A tryptophan on a strand gives this target site its most distinctive feature: a broad, flat aromatic side chain that a binder can cover. Around it lie nonpolar residues, a histidine, and both acidic and basic groups. The target is a cupin from Streptomyces, and the binder is a minibinder of 68 residues.

Target sequence: MQTSDNGARHLEELALFLSVHWDRGPGILWPDQDHPACRANATEVDLAVLGAELSAVLGAVVRVTRGVPDAPGQVRGGPDSARTLVRQVSRGGGWTLGPGTGSVPAEPFHCRLRAGELLYVPPGRAWTAELSAAARYLLIRVESAG
Starting binder sequence: MKKIIPVRVYKNDEKEYTYSFRFRASKDKTLGDIVLDLEEIVSNLESGFYLIEFEVDGITYALTHKVD

Modelled complex:
């Protein structure tokens, strides 16, 4: 297995998923590839590298951060103008998106993410999650239209 | 005994799907089983990098697949 090939393919699959979903509703990506930033032991440098690499591919500002819970076992976020990929790094979790802003009606969306899966959160959707204390997740925010 | 799974297949970074079809799957198939079946179907298409979307119980799932 060649690490550079897997990394490049991972960026390609994220870019393709975002391109298709850019102006559409939420969806779950099952990525085929691994990236150091998506491992439980990822460092802040690994996160910054993913952000920079994805930013170069998309031509947009990308920020990658670790999630911070609002209360034990719970997390909240958004609504943001940015498009967000939520990467479940470890353990599983239940994720819920609120209806969204604007004139387009959107039903609340609920799913479970397993470790390794990503959820696309369209702009303007608030979200909550039920996570165990041991769960880890990343937020990958894409801030400029590409 | 079977459920109908809508599938959309996008080629490269195009915003419009290239293929759309309904996949019949037994109720006992797991999501992983469905992925394997869809990858087999898409493997018969022309060379390209594809996003395969399918919907189960109101949730859209996606994966990528490269065809040489």
């Amino acid at each position: 297995m060649q690490t550079s090939d897997n990394g490049a393919r991972h960026l390609e699959e994220l870019a393709l998923f975002l391109s298709v979903h850019w102006d559409r509703g939420p969806g779950i990506l099952w990525p085929d590839q691994d990236h150091p930033a998506c491992r439980a032991n990822a460092t802040e440098v690994d996160l910054a590298v993913l952000g920079a690499e994805l930013s170069a591919v998309l031509g947009a500002v990308v920020r990658v951060t670790r999630g911070v819970p609002d209360a034990p076992g719970q997390v909240r976020g958004g609504p943001d103008s940015a498009r967000t990929l939520v990467r479940q790094v470890s353990r599983g979790g239940g994720w819920t998106l609120g209806p969204g802003t604007g004139s387009v009606p959107a039903e609340p969306f609920h799913c479970r993410l397993r470790a390794g899966e990503l959820l696309y959160v369209p702009p303007g959707r608030a979200w909550t999650a039920e996570l165990s204390a041991a769960a880890r997740y990343l937020l990958i925010r894409v801030e400029s239209a590409g | 005994m079977k459920k109908i799974i809508p599938v959309r297949v996008y080629k490269n970074d195009e915003k419009e799907y290239t293929y759309s079809f309904r996949f019949r799957a037994s109720k006992d198939k797991t999501l992983g089983d469905i992925v394997l079946d869809l990858e087999e179907i898409v493997s018969n298409l022309e060379s390209g990098f594809y996003l395969i979307e399918f919907e189960v119980d109101g949730i859209t799932y996606a994966l990528t697949h490269k065809v040489d």

Every structure and every outcome here is computed, not measured: a structure prediction model scores the interface of each design, and the scores are compared. Whether any design really binds is unknown.

The tryptophan is the target's Trp30. In the starting design, the binder's Leu31 and Val35, on its first helix, and Tyr61, on its fourth strand, pack against it. Binder residues Phe49 and Leu51, on the third strand, cover the target's helical residues. The starting design is the first reference; a design that ranks higher replaces it.

What do L51W and E53F do together on the binder's third strand? Leu51 packs on the target's Leu16, Phe17 and Val20, while Glu53 hydrogen-bonds to the target's His21.

Prediction: The pair is strongly harmful, and the reference stays. The model finds no reliable placement for this design, so its new contacts cannot be read. Tryptophan's bulk or the loss of glutamate's polar group may be to blame; the pair does not say which.

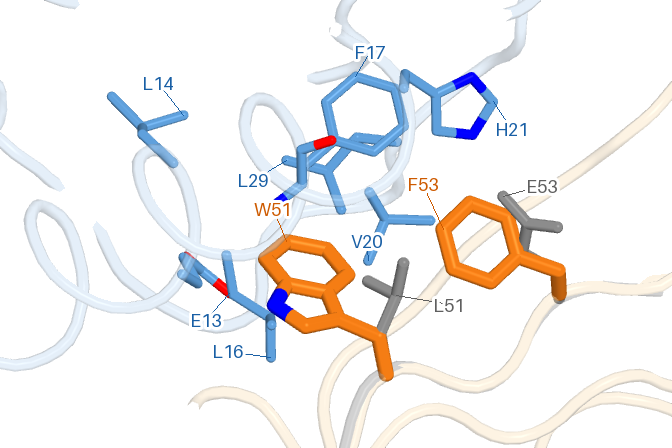
Close-up of L51W and E53F laid onto the earlier design's pose, with the old side chains gray, the new ones orange and target residues, including Leu16, Phe17, Val20 and His21, blue. Only one of the repeated predictions is pictured each time, with dashes for its possible hydrogen bonds; the text counts only contacts that most of the models share.

What does L51W do alone, with Glu53 left in place? Leu51 still starts from its nonpolar contacts with the target's Leu16, Phe17 and Val20.

Prediction: This design also ranks far lower than the reference, which is kept. Again no dependable pose emerges. Since the substitution stands alone, the damage belongs to it, probably because tryptophan is much larger than leucine.

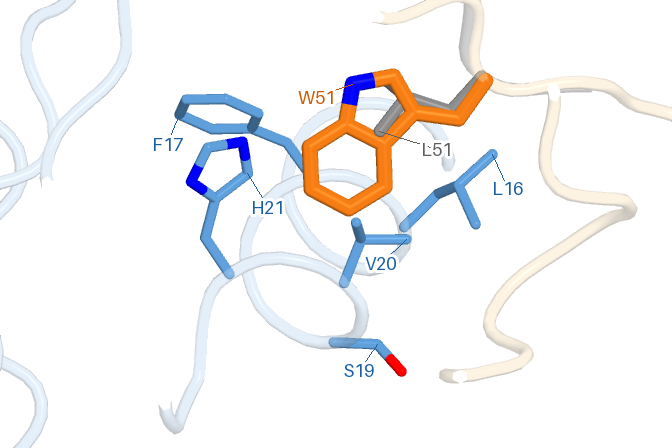
Close-up of L51W laid onto the earlier design's pose, with the target's Leu16, Phe17 and Val20.

How does the reference respond to G32M and T60D? Gly32, on the binder's first helix, only grazes the target's Trp30. Thr60, on the fourth strand, pairs backbone to backbone with the target's Ile28.

Prediction: The combined effect is strongly negative, so nothing is carried forward. The predicted complex is too uncertain to show new contacts. Aspartate's added charge at 60 is a possible cause, but methionine at 32 changes at the same time.

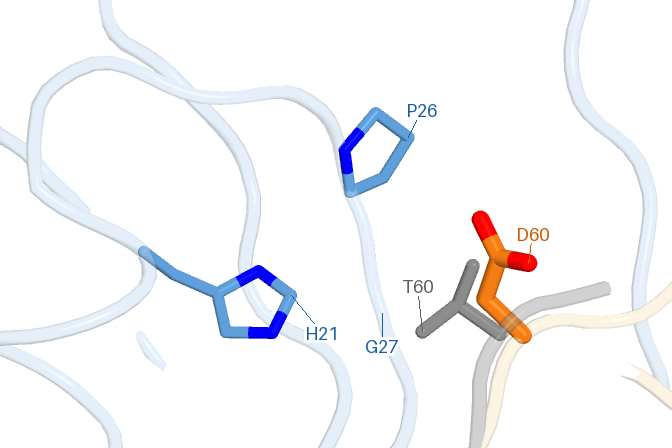
Close-up of T60D laid onto the earlier design's pose, with the target's His21, Pro26 and Gly27.

What if the fourth strand takes T60K and T64S? Thr60 contributes the backbone pairing with the target's Ile28; Thr64 hydrogen-bonds to the target's Glu13 and packs against it.

Prediction: Far lower is where this design ranks, and the reference is unchanged. No interface is predicted with confidence. Lysine brings a charge and serine is smaller than threonine; either could contribute, and the two are not separated.

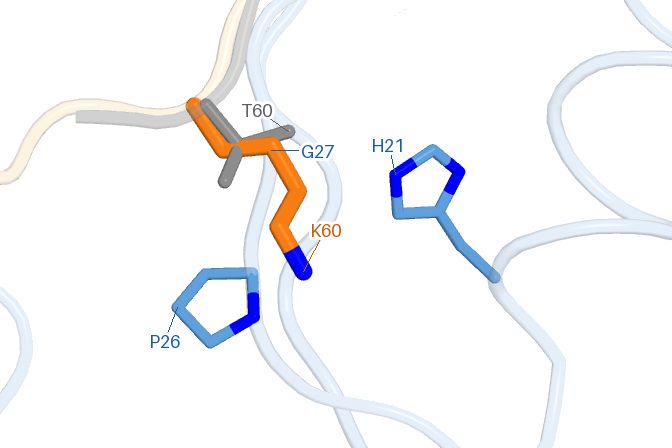
Close-up of T60K, with the target's His21, Pro26 and Gly27.

What follows from T64I by itself? The threonine being replaced both hydrogen-bonds to and packs on the target's Glu13.

Prediction: The substitution is severely damaging and is not kept. The model offers no pose firm enough to interpret. A likely reason is that isoleucine's side chain cannot hydrogen-bond to Glu13 as threonine's can.

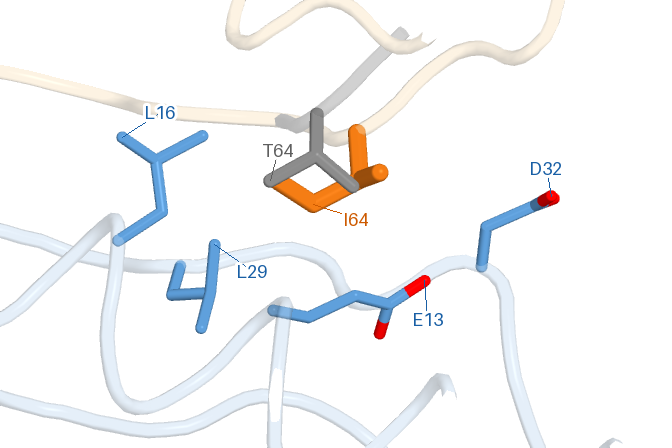
Close-up of T64I, with the target's Glu13, Leu16, Leu29 and Asp32.

What do Y17P and G32E do to the reference? Tyr17 lies in a binder loop and has no steady contact with the target. Gly32, on the first helix, just brushes the target's Trp30.

Prediction: The pair is advantageous, and this design becomes the reference. Pro17 still has no steady target contact, while Glu32 packs on Trp30 and forms a salt bridge with the target's Arg114. Elsewhere, the binder's Lys15 side chain hydrogen-bonds to the backbone of the target's Ser19, Ala62 gains packing on Leu29, and Lys66 comes near the like-charged Arg9. The opposite charges of Glu32 and Arg114 offer a plausible reason, though Y17P is not tested apart.

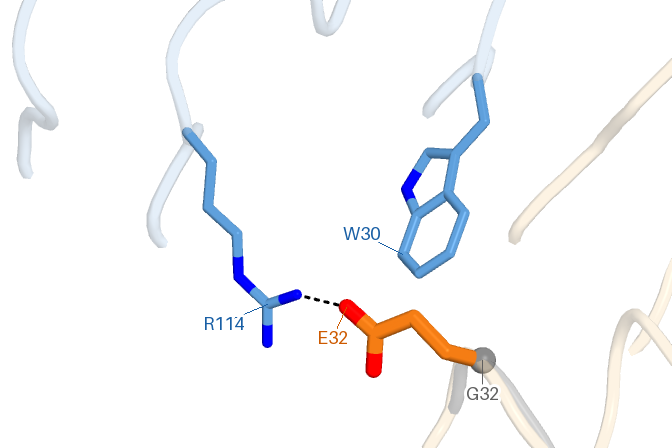
Close-up of G32E, with the target's Trp30 and Arg114.

How does the new reference take N12D and A62L? Asn12, in a loop, lightly touches the target's Leu16. Ala62, on the fourth strand, packs on the target's Phe17 and Leu29 and pairs through its backbone with Ile28 and Trp30.

Prediction: Together they are highly damaging, and the reference holds. No trustworthy pose remains to inspect. Leucine's greater size at 62 may be a problem, but the aspartate at 12 cannot be excluded.

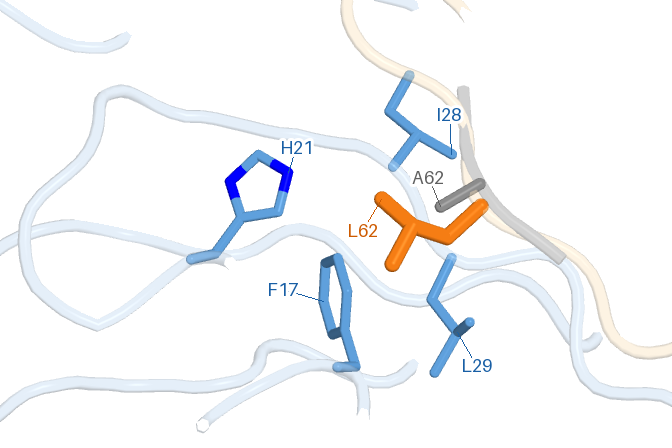
Close-up of A62L, with the target's Phe17, His21, Ile28 and Leu29.

What do T60V and K66R do on the fourth strand? Thr60 pairs backbone to backbone with the target's Ile28, and Lys66 sits near the target's Arg9, a like charge.

Prediction: This design ranks higher and becomes the reference. Val60 keeps the backbone pairing, and Arg66 forms a salt bridge with the target's Glu12. That attraction between opposite charges may help, but the benefit cannot be divided between the two substitutions.

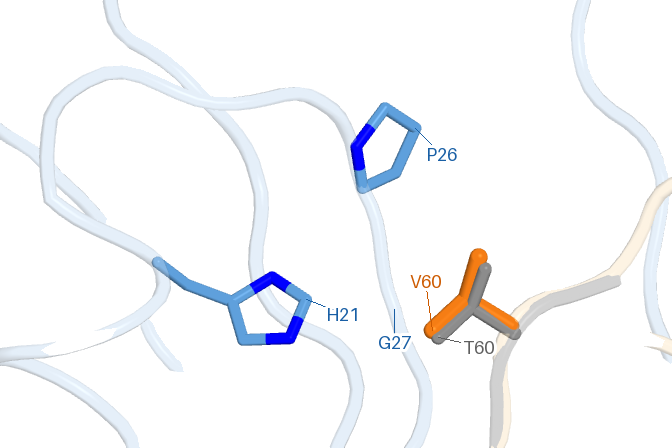
Close-up of T60V, with the target's His21, Pro26 and Gly27.

Can the third strand exchange its nonpolar side chains through F49L and L51I? Phe49 packs on the target's Glu12, Glu13 and Leu16; Leu51 packs on Leu16, Phe17 and Val20.

Prediction: The pair is very harmful, and neither substitution is kept. Leu49 no longer packs on Glu13, and Ile51 no longer packs on Val20. The binder's Glu53 loses its packing on His21, and Ala62 loses Phe17 and Leu29, although Thr64 gains Phe17. Reduced nonpolar coverage is a reasonable inference, with the share of each change unknown.

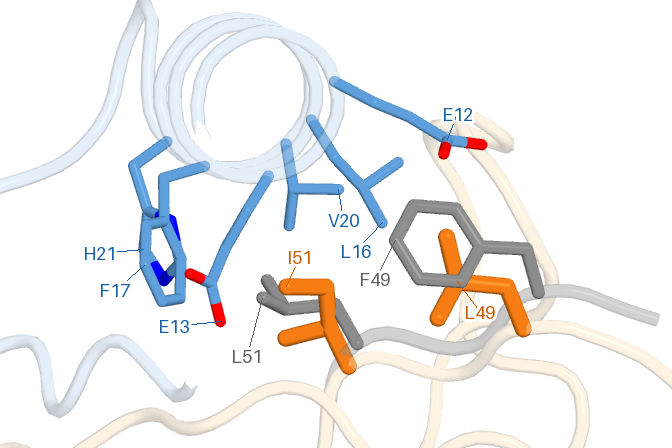
Close-up of L51I and F49L, with the target's Glu12, Glu13, Leu16, Phe17, Val20 and His21.

What does A62V do alone? Ala62 packs on the target's Phe17 and Leu29 and makes backbone hydrogen bonds with Ile28 and Trp30.

Prediction: The effect is strongly negative, so alanine stays in the reference. Val62 shows the very same contacts, which therefore do not explain the fall. Valine's larger side chain may fit less well, but that is only a guess.

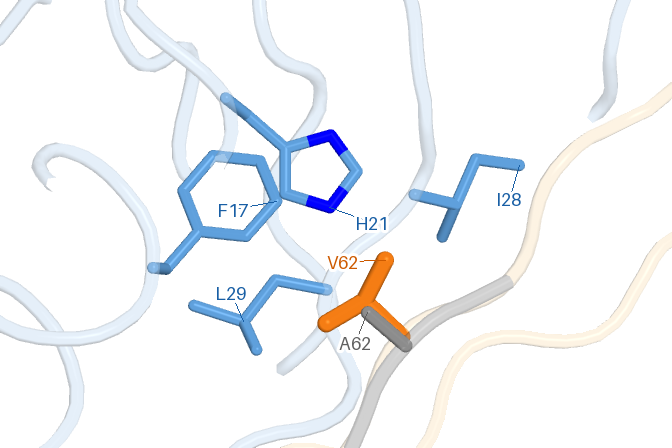
Close-up of A62V, with the target's Phe17, His21, Ile28 and Leu29.

What happens when I59N and Y61R make the fourth strand more polar? Ile59 packs on the target's Ile28, Phe109 and Cys111, and Tyr61 on Ile28 and Trp30.

Prediction: The design ranks plainly lower, and the reference remains. Asn59 keeps Ile28 and its side chain hydrogen-bonds to the backbone of His110; Arg61 keeps Ile28 and forms a salt bridge with Glu117. Yet packing on Trp30 disappears from both position 61 and the binder's Leu31. The new polar contacts probably do not repay the lost nonpolar ones.

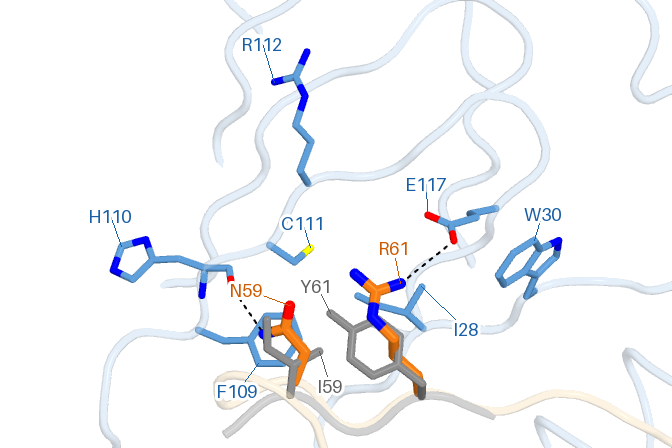
Close-up of I59N and Y61R, with target residues including Ile28, Trp30, Phe109, His110, Cys111 and Glu117.

How do E14D and L51V fare, each shortening a side chain? Glu14, in a loop, lightly touches the target's Val20. Leu51 packs on Leu16, Phe17 and Val20.

Prediction: The pair is seriously harmful, and the reference is retained. Asp14 keeps its light touch, but Val51 no longer packs on Phe17. Valine's smaller size may leave that aromatic ring less covered, although E14D is not ruled out.

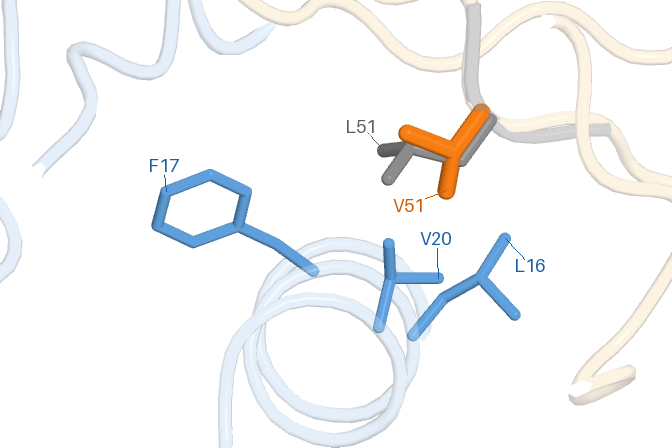
Close-up of L51V, with the target's Leu16, Phe17 and Val20.

What do Y10R and V60E do together? Tyr10, on the binder's first strand, packs on the target's Val20 and hydrogen-bonds to Arg24. Val60 supplies the backbone pairing with Ile28.

Prediction: Much lower is the predicted rank, and the reference is unaltered. Arg10 keeps Val20 but now sits near the like-charged Arg24. Glu60 keeps the pairing and adds a salt bridge with Arg24, while the binder's Glu39 comes near the target's Asp32, another like charge. Leu51 loses Phe17, Glu53 loses its packing on His21, and Tyr61 loses Trp30. Repulsion at Arg24 may contribute, but neither substitution can be singled out.

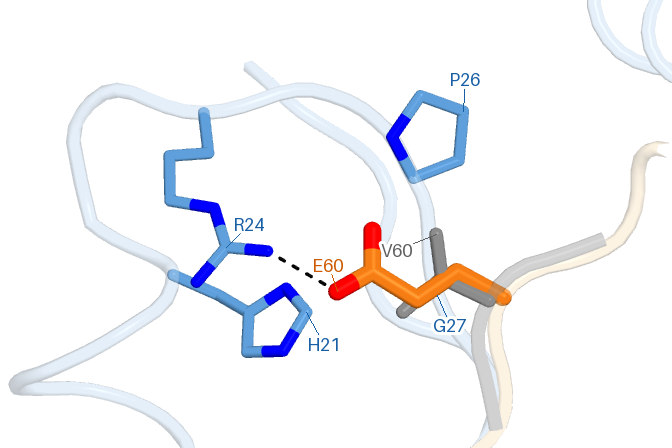
Close-up of V60E, with the target's His21, Arg24, Pro26 and Gly27.

What results from E32Q and L51I? Glu32 packs on the target's Trp30 and forms a salt bridge with Arg114; Leu51 packs on Leu16, Phe17 and Val20.

Prediction: The combination is deeply damaging and is set aside. Gln32 has no steady target contact, and Ile51 loses Val20. Glutamine carries no charge to pair with Arg114, a likely part of the cause, but the change at 51 comes with it.

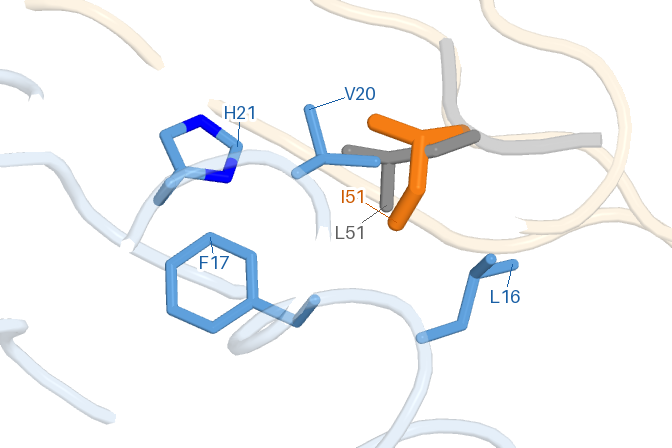
Close-up of L51I, with the target's Leu16, Phe17, Val20 and His21.

What does N12E do in the loop? Asn12 makes only slight contact with the target's Leu16.

Prediction: The substitution is helpful, and its design becomes the reference. Glu12 touches Leu16 just as lightly, so the contacts leave the gain unexplained.

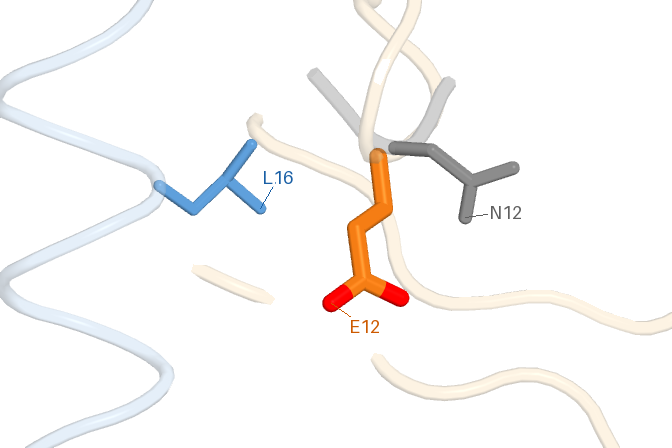
Close-up of N12E, with the target's Leu16.

How does the reference respond to F49I and V60T? Phe49 packs on the target's Glu12, Glu13 and Leu16, while Val60 pairs through its backbone with Ile28.

Prediction: The effect is strongly negative, and the reference stands. Thr60 preserves the pairing, but Ile49 only skims Glu12. Losing the larger aromatic side chain is the more visible change, though the pair does not prove it responsible.

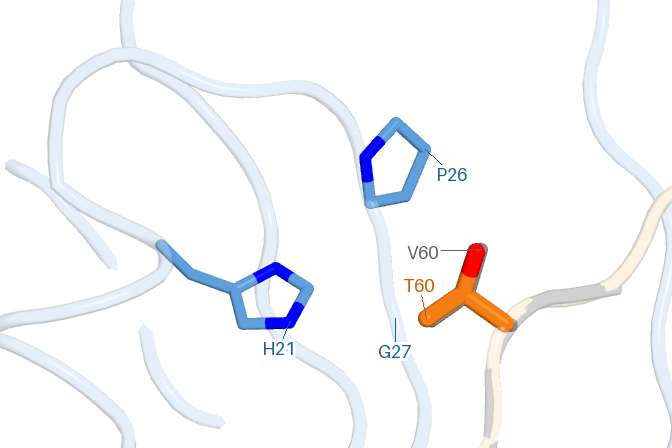
Close-up of V60T, with the target's His21, Pro26 and Gly27.

What do A62S and T64I do together? Ala62 packs on the target's Phe17 and makes backbone hydrogen bonds with Ile28 and Trp30; Thr64 hydrogen-bonds to and packs on Glu13.

Prediction: The design ranks far lower, and the reference is kept. No pose is secure enough to reveal new contacts. T64I is already damaging alone in an earlier reference, so the lost hydrogen bond is a likely factor; serine's own effect at 62 stays unknown.

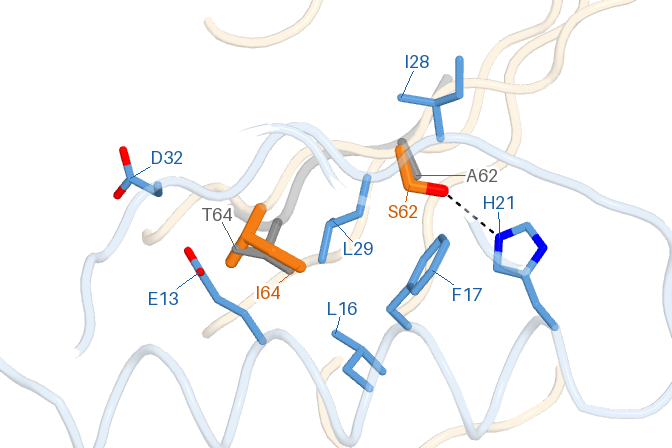
Close-up of A62S and T64I, with target residues including Glu13, Phe17, Ile28 and Leu29.

The best design overall is the one completed by N12E. It also carries Y17P, G32E, T60V and K66R, and it ranks far higher than the starting design, with a confidently predicted interface.

Final binder sequence: MKKIIPVRVYKEDEKEPTYSFRFRASKDKTLEDIVLDLEEIVSNLESGFYLIEFEVDGIVYALTHRVD

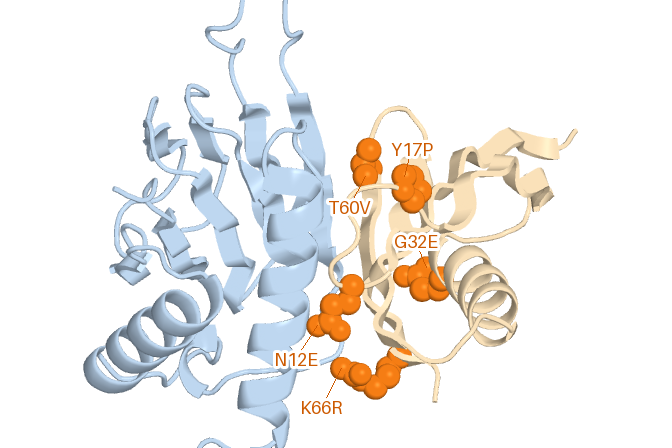
The whole final complex, with the target pale blue, the binder pale orange and the side chains that differ from the start shown as orange spheres.

What does this target want from a binder? The predictions favor a nonpolar surface framed by well-placed charges. At 51, leucine suits the target's Leu16, Phe17 and Val20: tryptophan is damaging alone, and isoleucine and valine appear only in harmful pairs. At 49, phenylalanine is favored over leucine or isoleucine, again with the doubt that comes from paired changes. Ile59 and Tyr61 serve the nonpolar patch around Ile28 and Trp30, where the polar pair ranks lower. Leu31 and Val35 also cover Trp30, but neither is varied.

Small or moderate side chains suit the middle of the fourth strand. Alanine is preferred at 62, where valine alone is harmful. Threonine is preferred at 64, where isoleucine alone is harmful and serine is tried only with T60K. Valine sits well at 60; aspartate, lysine and glutamate there all appear in damaging pairs, so charge is best avoided without being proven at fault.

At the edges, charge should be matched to the target: glutamate at 32 faces Arg114, and arginine at 66 faces Glu12. Tyrosine at 10 is a sensible choice beside Arg24, where arginine occurs only in a harmful pair. Glutamate at 12 is favored for reasons the contacts do not show. A new hydrogen bond or salt bridge is no guarantee of a better design if nonpolar packing is lost along the way.